Designing a nanobody against a DUF493 family protein

The target is a DUF493 family protein from Crocinitomicaceae, or possibly one domain of it. The site considered here takes in parts of its helices, strands and loops, including the C-terminus.

Target sequence: MDDRFEKLRELLENLNYPSVYMYKFIVKQDPNKVAEIKKCFNESAEITTKPSKNGNYISVSVKEMMLNSEAIIERYKAVGQIDNVITL

Starting nanobody: QVKLEESGGGLVQAGGSLRLSCAASGRLSSISLHGWFRQTPGKERELVAAITLRYGITHYADSVKGRFTISRDNAKSTVYLQMNSLKPEDTAVYYCAAYDFSDEDIYWGPGTQVTVSS

A model of the two together, with the target as the first chain:
Amino acid sequence: MDDRFEKLRELLENLNYPSVYMYKFIVKQDPNKVAEIKKCFNESAEITTKPSKNGNYISVSVKEMMLNSEAIIERYKAVGQIDNVITL
Amino acid sequence: QVKLEESGGGLVQAGGSLRLSCAASGRLSSISLHGWFRQTPGKERELVAAITLRYGITHYADSVKGRFTISRDNAKSTVYLQMNSLKPEDTAVYYCAAYDFSDEDIYWGPGTQVTVSS
């Protein structure tokens, strides 16, 4: 298993569940990328976008009620399969 | 605002190695991403490698996976890019970049030239 989520997992174990969690991603300005990210989350998730002042990038914020830390890790893994998405 | 200073660029033969450094200073409390993009003339800047500061999640362009390694010294607010097995197509200006979540914007360093001769 990829260890890149080790530190995140430790931090997530300290949260209370269920909890609203906010994800933030950066993509190049491409409406298809926002749609691809949206597909990784429940239909009830709240998604907002904000273009950068200095370029062709968009920040994408997703709020979703999460039941446990592993569900959050699964969301990061799903979005991580999408090309050219930077996870904050 | 955050201020970024790159170092470590230069000329190297194909197959060689270089290590880039980028020190961040100024407003650091809201920086959430620190990394490297590169640009060749006439093209847009492309991601090379980045690390998120909160969770340490790393991102690499497919073209550099297995050859480049990003790391960060949190105490020095400095990110490093170890570039191994360099190829002529890695020739570019390498820009340090940082995302500030309070401004929701990307800030850039002045860039450092990397040239890989065949």

Every structure and outcome described here is a computational prediction, not a measurement. Residues are numbered sequentially along each chain, without an antibody numbering scheme. Each trial edits the parent, the best nanobody so far, and is compared with it. Edited residues always belong to the nanobody, and the residues they touch belong to the target.

1. The first edit is asparagine in place of Glu104 in CDR3. The starting design has no reliable placement on the target, so its contacts are unknown. Removing this charge is predicted to be harmful, and no binding mode emerges to explain why.

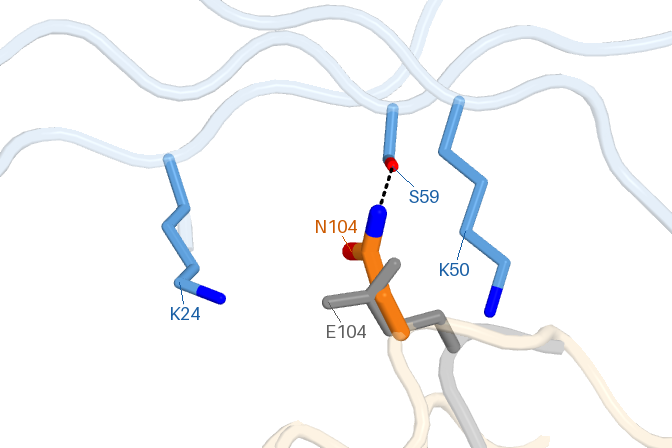
Asparagine in place of Glu104 near target Lys24, Lys50 and Ser59, with the old side chain gray, the new one orange and target residues blue. Throughout, dashed lines are the polar contacts of just the one model drawn; the discussion ignores those that don't recur across predictions.

2. Four residues without known contacts change: glutamate in place of Tyr55 and glutamine in place of His59 in CDR2, with isoleucine in place of Tyr99 and aspartate in place of Ile106 in CDR3. The predicted effect is negative. Placement stays uncertain, and no single edit can be blamed.

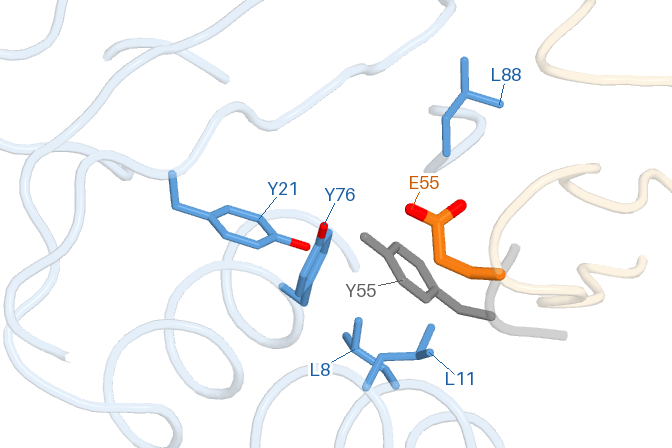
Glutamate in place of Tyr55, with target Leu8, Tyr76 and Leu88.

3. CDR1 receives aspartate in place of Leu33, whose partners are likewise unknown. This exchange of a hydrophobic side chain for a charged one is predicted to be harmful, again without a dependable structure to interpret.

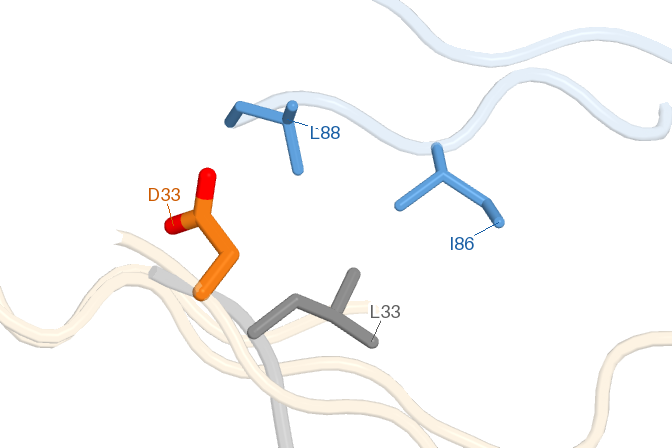
Aspartate in place of Leu33, with target Ile86 and Leu88.

4. Still without contacts to go on, this trial combines leucine in place of Ile57, aspartate in place of both Tyr99 and Glu104, and leucine in place of Ile106. The set is predicted to be harmless, but docking remains unresolved and the starting design stays the parent.

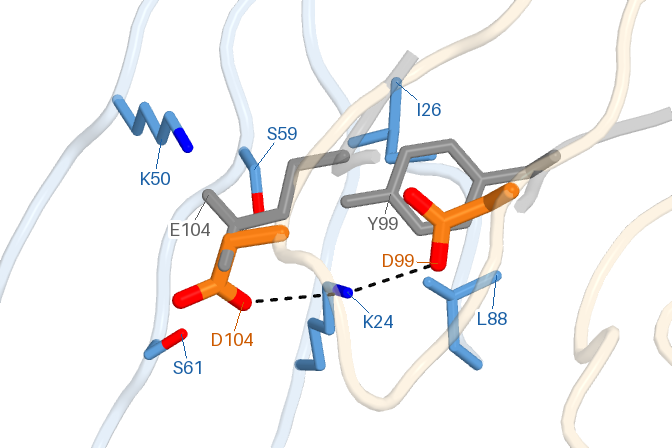
Aspartate in place of Tyr99 and Glu104, with target Lys24, Ile26 and Lys50.

5. CDR2 takes valine in place of Thr52 and tryptophan in place of Tyr55, neither of which has established contacts. The predicted effect is positive, and this design becomes the parent. A credible complex appears: Val52 rests on target Leu88, while Trp55 lies against Phe5, Leu8, Tyr76 and Leu88 and hydrogen-bonds to the Thr87 backbone. Added nonpolar surface probably suits this hydrophobic patch, though the two edits cannot be credited separately.

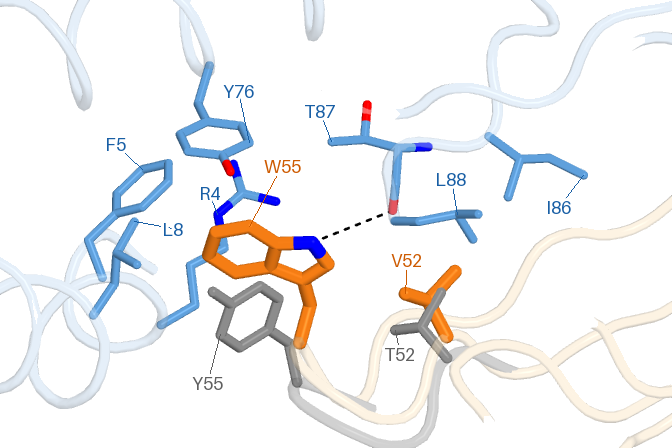
Tryptophan in place of Tyr55 and valine in place of Thr52, with the old binder laid onto the new pose near target Phe5, Leu8, Tyr76 and Leu88.

6. The edits are isoleucine in place of Val52, which touches Leu88, and serine in place of Arg54, which hydrogen-bonds to Tyr76. The pair is predicted to be harmful, and the placement becomes unreliable. The larger isoleucine may crowd Leu88, but its effect is not isolated.

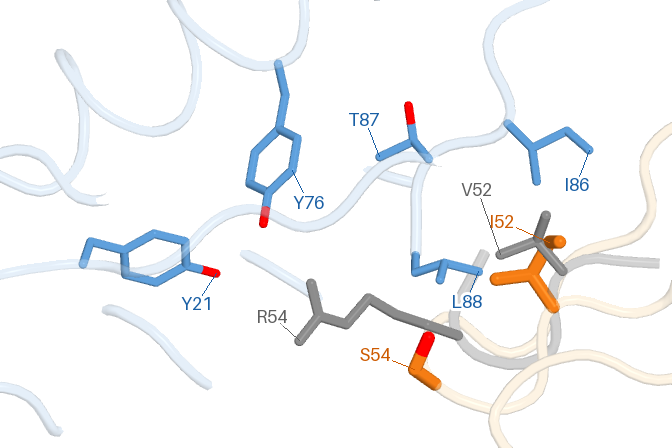
Isoleucine in place of Val52 and serine in place of Arg54, with target Tyr76 and Leu88.

7. This trial puts aspartate in place of Glu104, which forms a salt bridge with Lys24 and a backbone hydrogen bond to Lys50. The predicted effect is neutral, so the parent stands. Aspartate keeps both bonds, leans on Lys50 and hydrogen-bonds to target Ser59, suggesting that either acid can serve.

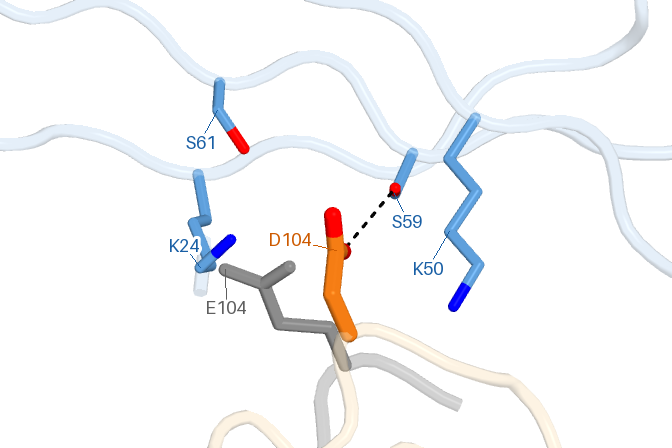
Aspartate in place of Glu104, with target Lys24, Lys50 and Ser59.

8. CDR1 gets arginine in place of Ser32, which grazes Leu88, and asparagine in place of Leu33, which presses against it. With them come asparagine in place of Ile57, next to Arg4, and glycine in place of Asp105, the salt-bridge partner of Lys53. The predicted effect is strongly negative, and no trustworthy complex remains. Losing hydrophobic contact and a charge pair together is a plausible cause.

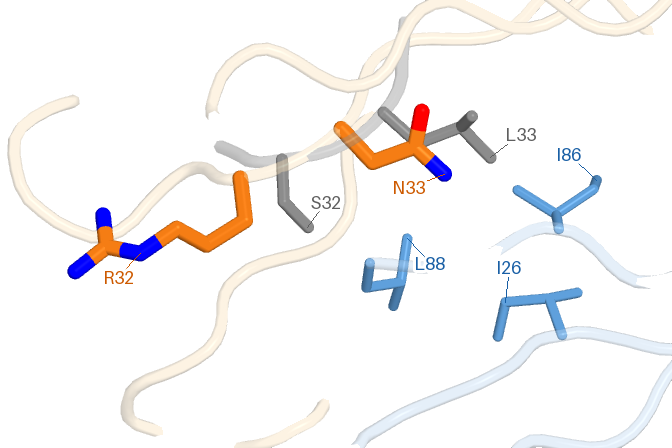
Asparagine in place of Leu33 and arginine in place of Ser32, with target Ile26, Ile86 and Leu88.

9. Methionine in place of Leu33, a Leu88 contact, accompanies alanine in place of Glu104, which pairs with Lys24. Together they are predicted to be harmful. The nanobody shifts: Met33 meets Ile86, Ala104 meets Lys50 and target Ser52, and several framework contacts with target Asn56 and Tyr57 disappear. Either edit could have disturbed the alignment.

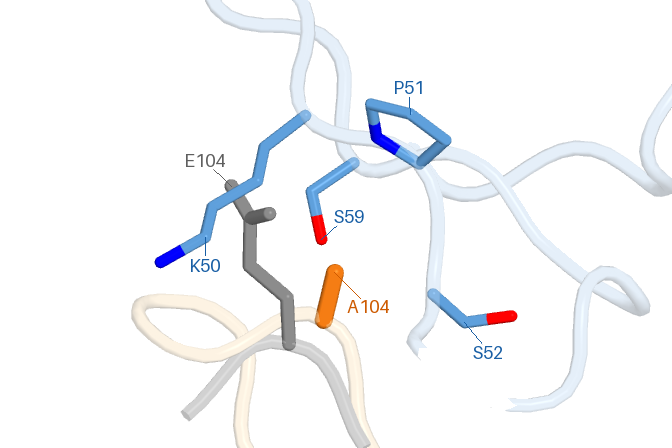
Alanine in place of Glu104, with the old binder laid onto the new pose near target Lys50 and Ser52.

10. The edit is glutamine in place of Tyr99, whose ring lies on target Ile26, Ser59 and Leu88. It is predicted to be harmless, though it is not retained. Glutamine still reaches Ile26 and Leu88. The nanobody's Glu104 loses its bridge to Lys24 while its Asp105 gains one to Lys50, so rearrangement within CDR3 may compensate.

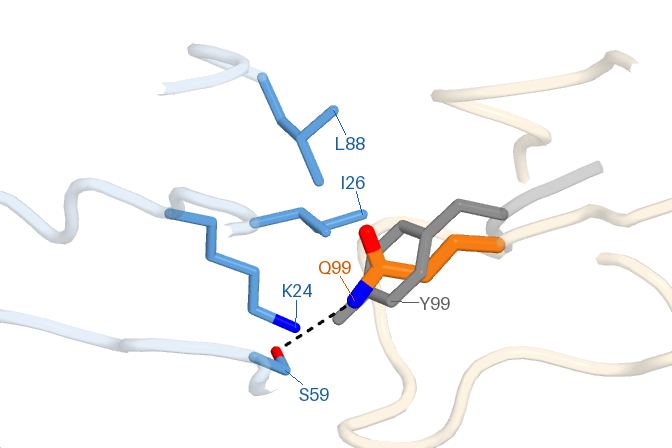
Glutamine in place of Tyr99, with target Ile26, Ser59 and Leu88.

11. Lysine in place of Arg54, the hydrogen-bond partner of Tyr76, is combined with tryptophan in place of Asp105, which pairs with Lys53. The predicted effect is negative. Lys54 only brushes Leu8, Tyr21, Tyr76 and Leu88, and Trp105 lies against Lys53 without balancing its charge. That lost salt bridge may matter, even though the nanobody's Glu104 gains one with Lys50.

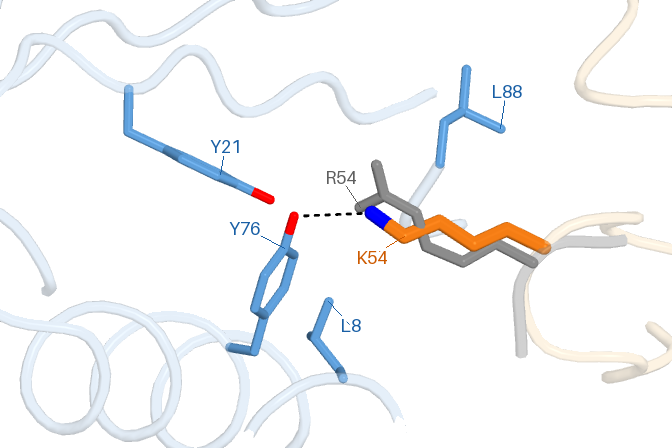
Lysine in place of Arg54, with target Leu8, Tyr21, Tyr76 and Leu88.

12. CDR2 takes glutamate in place of Ile57, which rests against Arg4. No appreciable change is predicted, and the parent is kept. Glutamate forms a salt bridge with Arg4, but such pairs often yield little when exposed to water, which may be the case here.

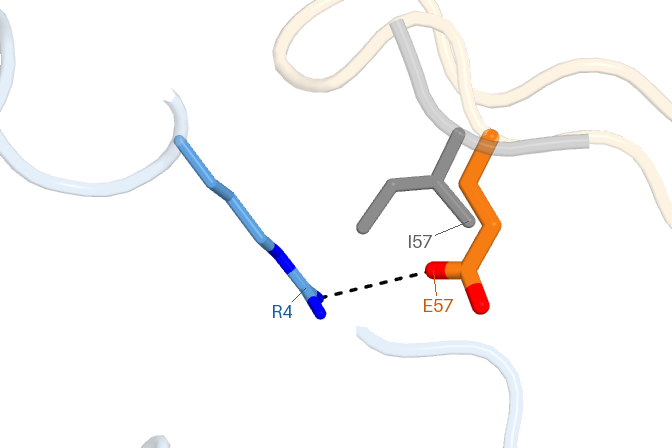
Glutamate in place of Ile57, with target Arg4.

13. This trial joins glycine in place of His59, which touches Ile86, to tryptophan in place of Phe101, which touches Lys24. The combination is predicted to be very harmful and leaves no credible docking. Glycine may uncover Ile86, or the larger ring may fit poorly beside Lys24.

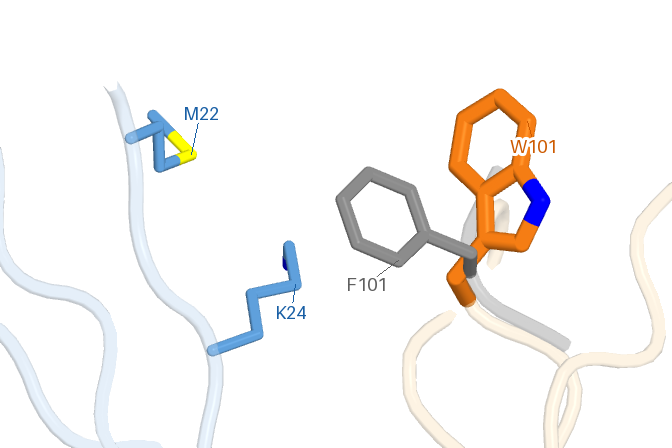
Tryptophan in place of Phe101, with target Met22 and Lys24.

14. Two conservative edits follow: isoleucine in place of Leu33, against Leu88, and glutamate in place of Asp105, paired with Lys53. The predicted effect is strongly negative, with the placement again in doubt. Since hydrophobicity and charge are preserved, side-chain shape or length probably matters at one or both positions.

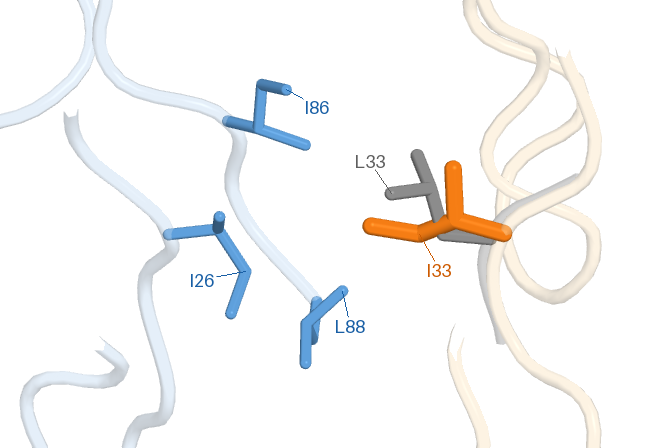
Isoleucine in place of Leu33, with target Ile26, Ile86 and Leu88.

15. The edits are leucine in place of Ser32, at the edge of Leu88, and alanine in place of Arg54, bonded to Tyr76. They are predicted to be helpful and are carried forward. Leu32 lightly touches Lys24 and Leu88, and Ala54 grazes Leu11. The nanobody's Leu47 gains contact with Ile86, and its His59 takes over from Trp55 in bonding to the Thr87 backbone. The gain may come from this resettling, and the arginine's hydrogen bond appears dispensable.

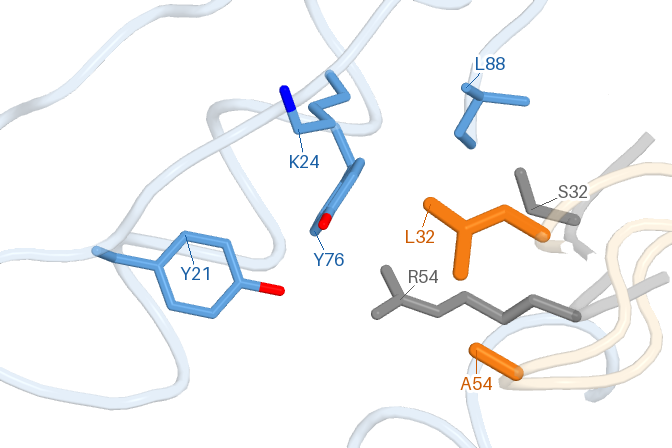
Alanine in place of Arg54 and leucine in place of Ser32, with target Lys24, Tyr76 and Leu88.

16. CDR3 receives phenylalanine in place of Tyr99, which touches Ile26 and Leu88 and hydrogen-bonds to target Ser59, and phenylalanine in place of Ile106, which touches target Ile26 and Tyr57. It also takes arginine in place of Phe101 and aspartate in place of Glu104, both Lys24 contacts. The predicted effect is positive, giving a new parent. Both new rings keep their predecessors' packing partners, Phe99 also reaches Lys24, and Arg101 makes no lasting contact. Asp104 holds Lys24 and bonds to target Lys50 and Ser59. Aspartate alone was neutral in trial 7, so better aromatic cover of Ile26 is a possible, unproven explanation.

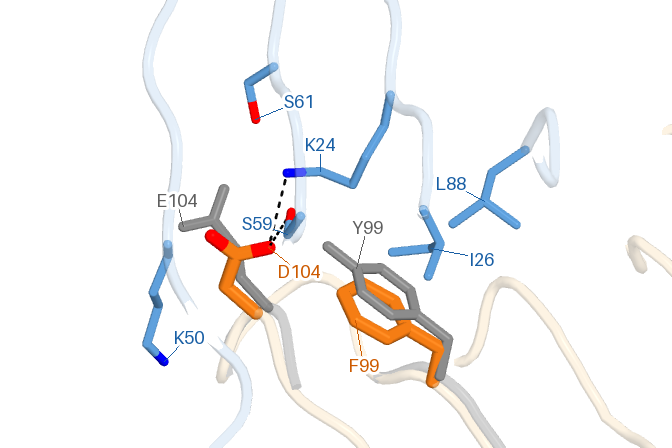
Phenylalanine in place of Tyr99 and aspartate in place of Glu104, with target Lys24, Ile26, Lys50 and Ser59.

17. This trial puts glycine in place of Ile57, the neighbor of Arg4. The edit is predicted to be helpful and is adopted. Glycine has no persistent target contact, but the nanobody's Leu33 now reaches Ile86. Less bulk or greater backbone freedom in CDR2 may let the surfaces settle together.

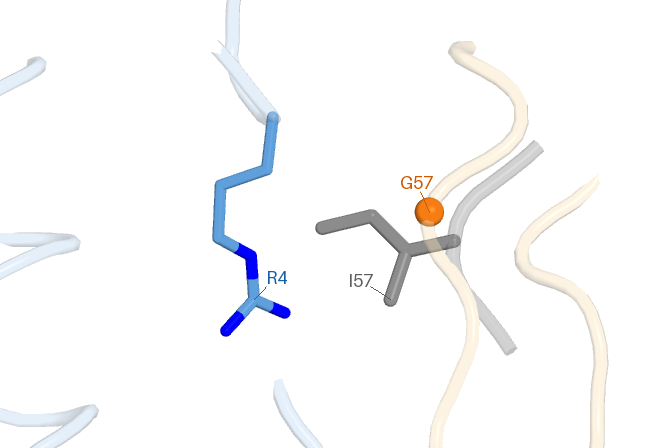
Glycine in place of Ile57, with target Arg4.

18. CDR1 takes glutamine in place of His34, which has no stable contact with the target. The predicted effect is neutral, and the parent stays. Glutamine also makes no steady contact, which probably explains the tolerance, although the nanobody's Leu33 loses touch with Ile86.

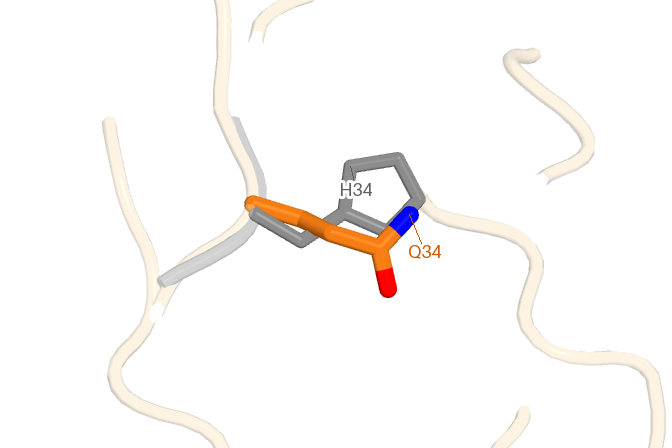
Glutamine in place of His34, with no target residue close enough to be drawn.

19. The edit is leucine in place of Thr58, which only skims Arg4. It is predicted to be harmless but is not taken up. Leucine skims Arg4 just as lightly, suggesting a peripheral position.

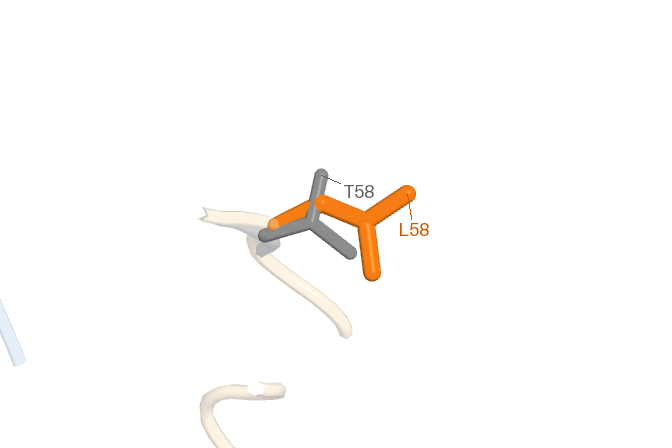
Leucine in place of Thr58, with no target residue near enough to be shown.

The best design is that of trial 17, which accumulates the edits of trials 5, 15, 16 and 17. It is predicted to be far better than the start, with a confidently modelled interface.

Final nanobody: QVKLEESGGGLVQAGGSLRLSCAASGRLSSILLHGWFRQTPGKERELVAAIVLAWGGTHYADSVKGRFTISRDNAKSTVYLQMNSLKPEDTAVYYCAAFDRSDDDFYWGPGTQVTVSS

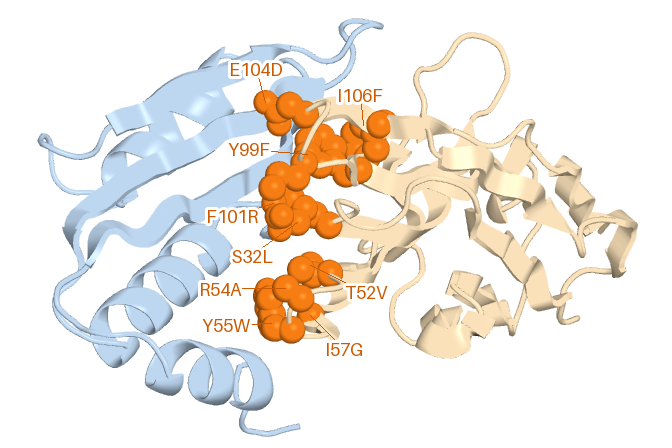
The final complex, with the target pale blue, the nanobody pale orange and side chains that differ from the start as orange spheres.

The predictions favor a binder that surrounds the target's terminal Leu88 with nonpolar side chains, here Leu32, Leu33, Val52, Trp55 and Phe99. The large ring at binder position 55 extends onto target Phe5, Lys7, Leu8 and Tyr76, while the binder's Leu33, Leu47 and His59 cover Ile86, and His59 bonds to the Thr87 backbone. On the strands, phenylalanines at binder positions 99 and 106 cover Ile26, although glutamine is tolerated at 99, and the framework meets target Asn56 and Tyr57. Target Lys24, Lys50 and Lys53 suit an acidic CDR3, with either acid at binder position 104 and aspartate at 105. The best design is small at binder positions 54 and 57 and needs no steady hold on Arg4. The predictions argue against replacing the binder's Leu33, His59 or Asp105, or enlarging its Val52, with the caution that most of this evidence comes from combined edits.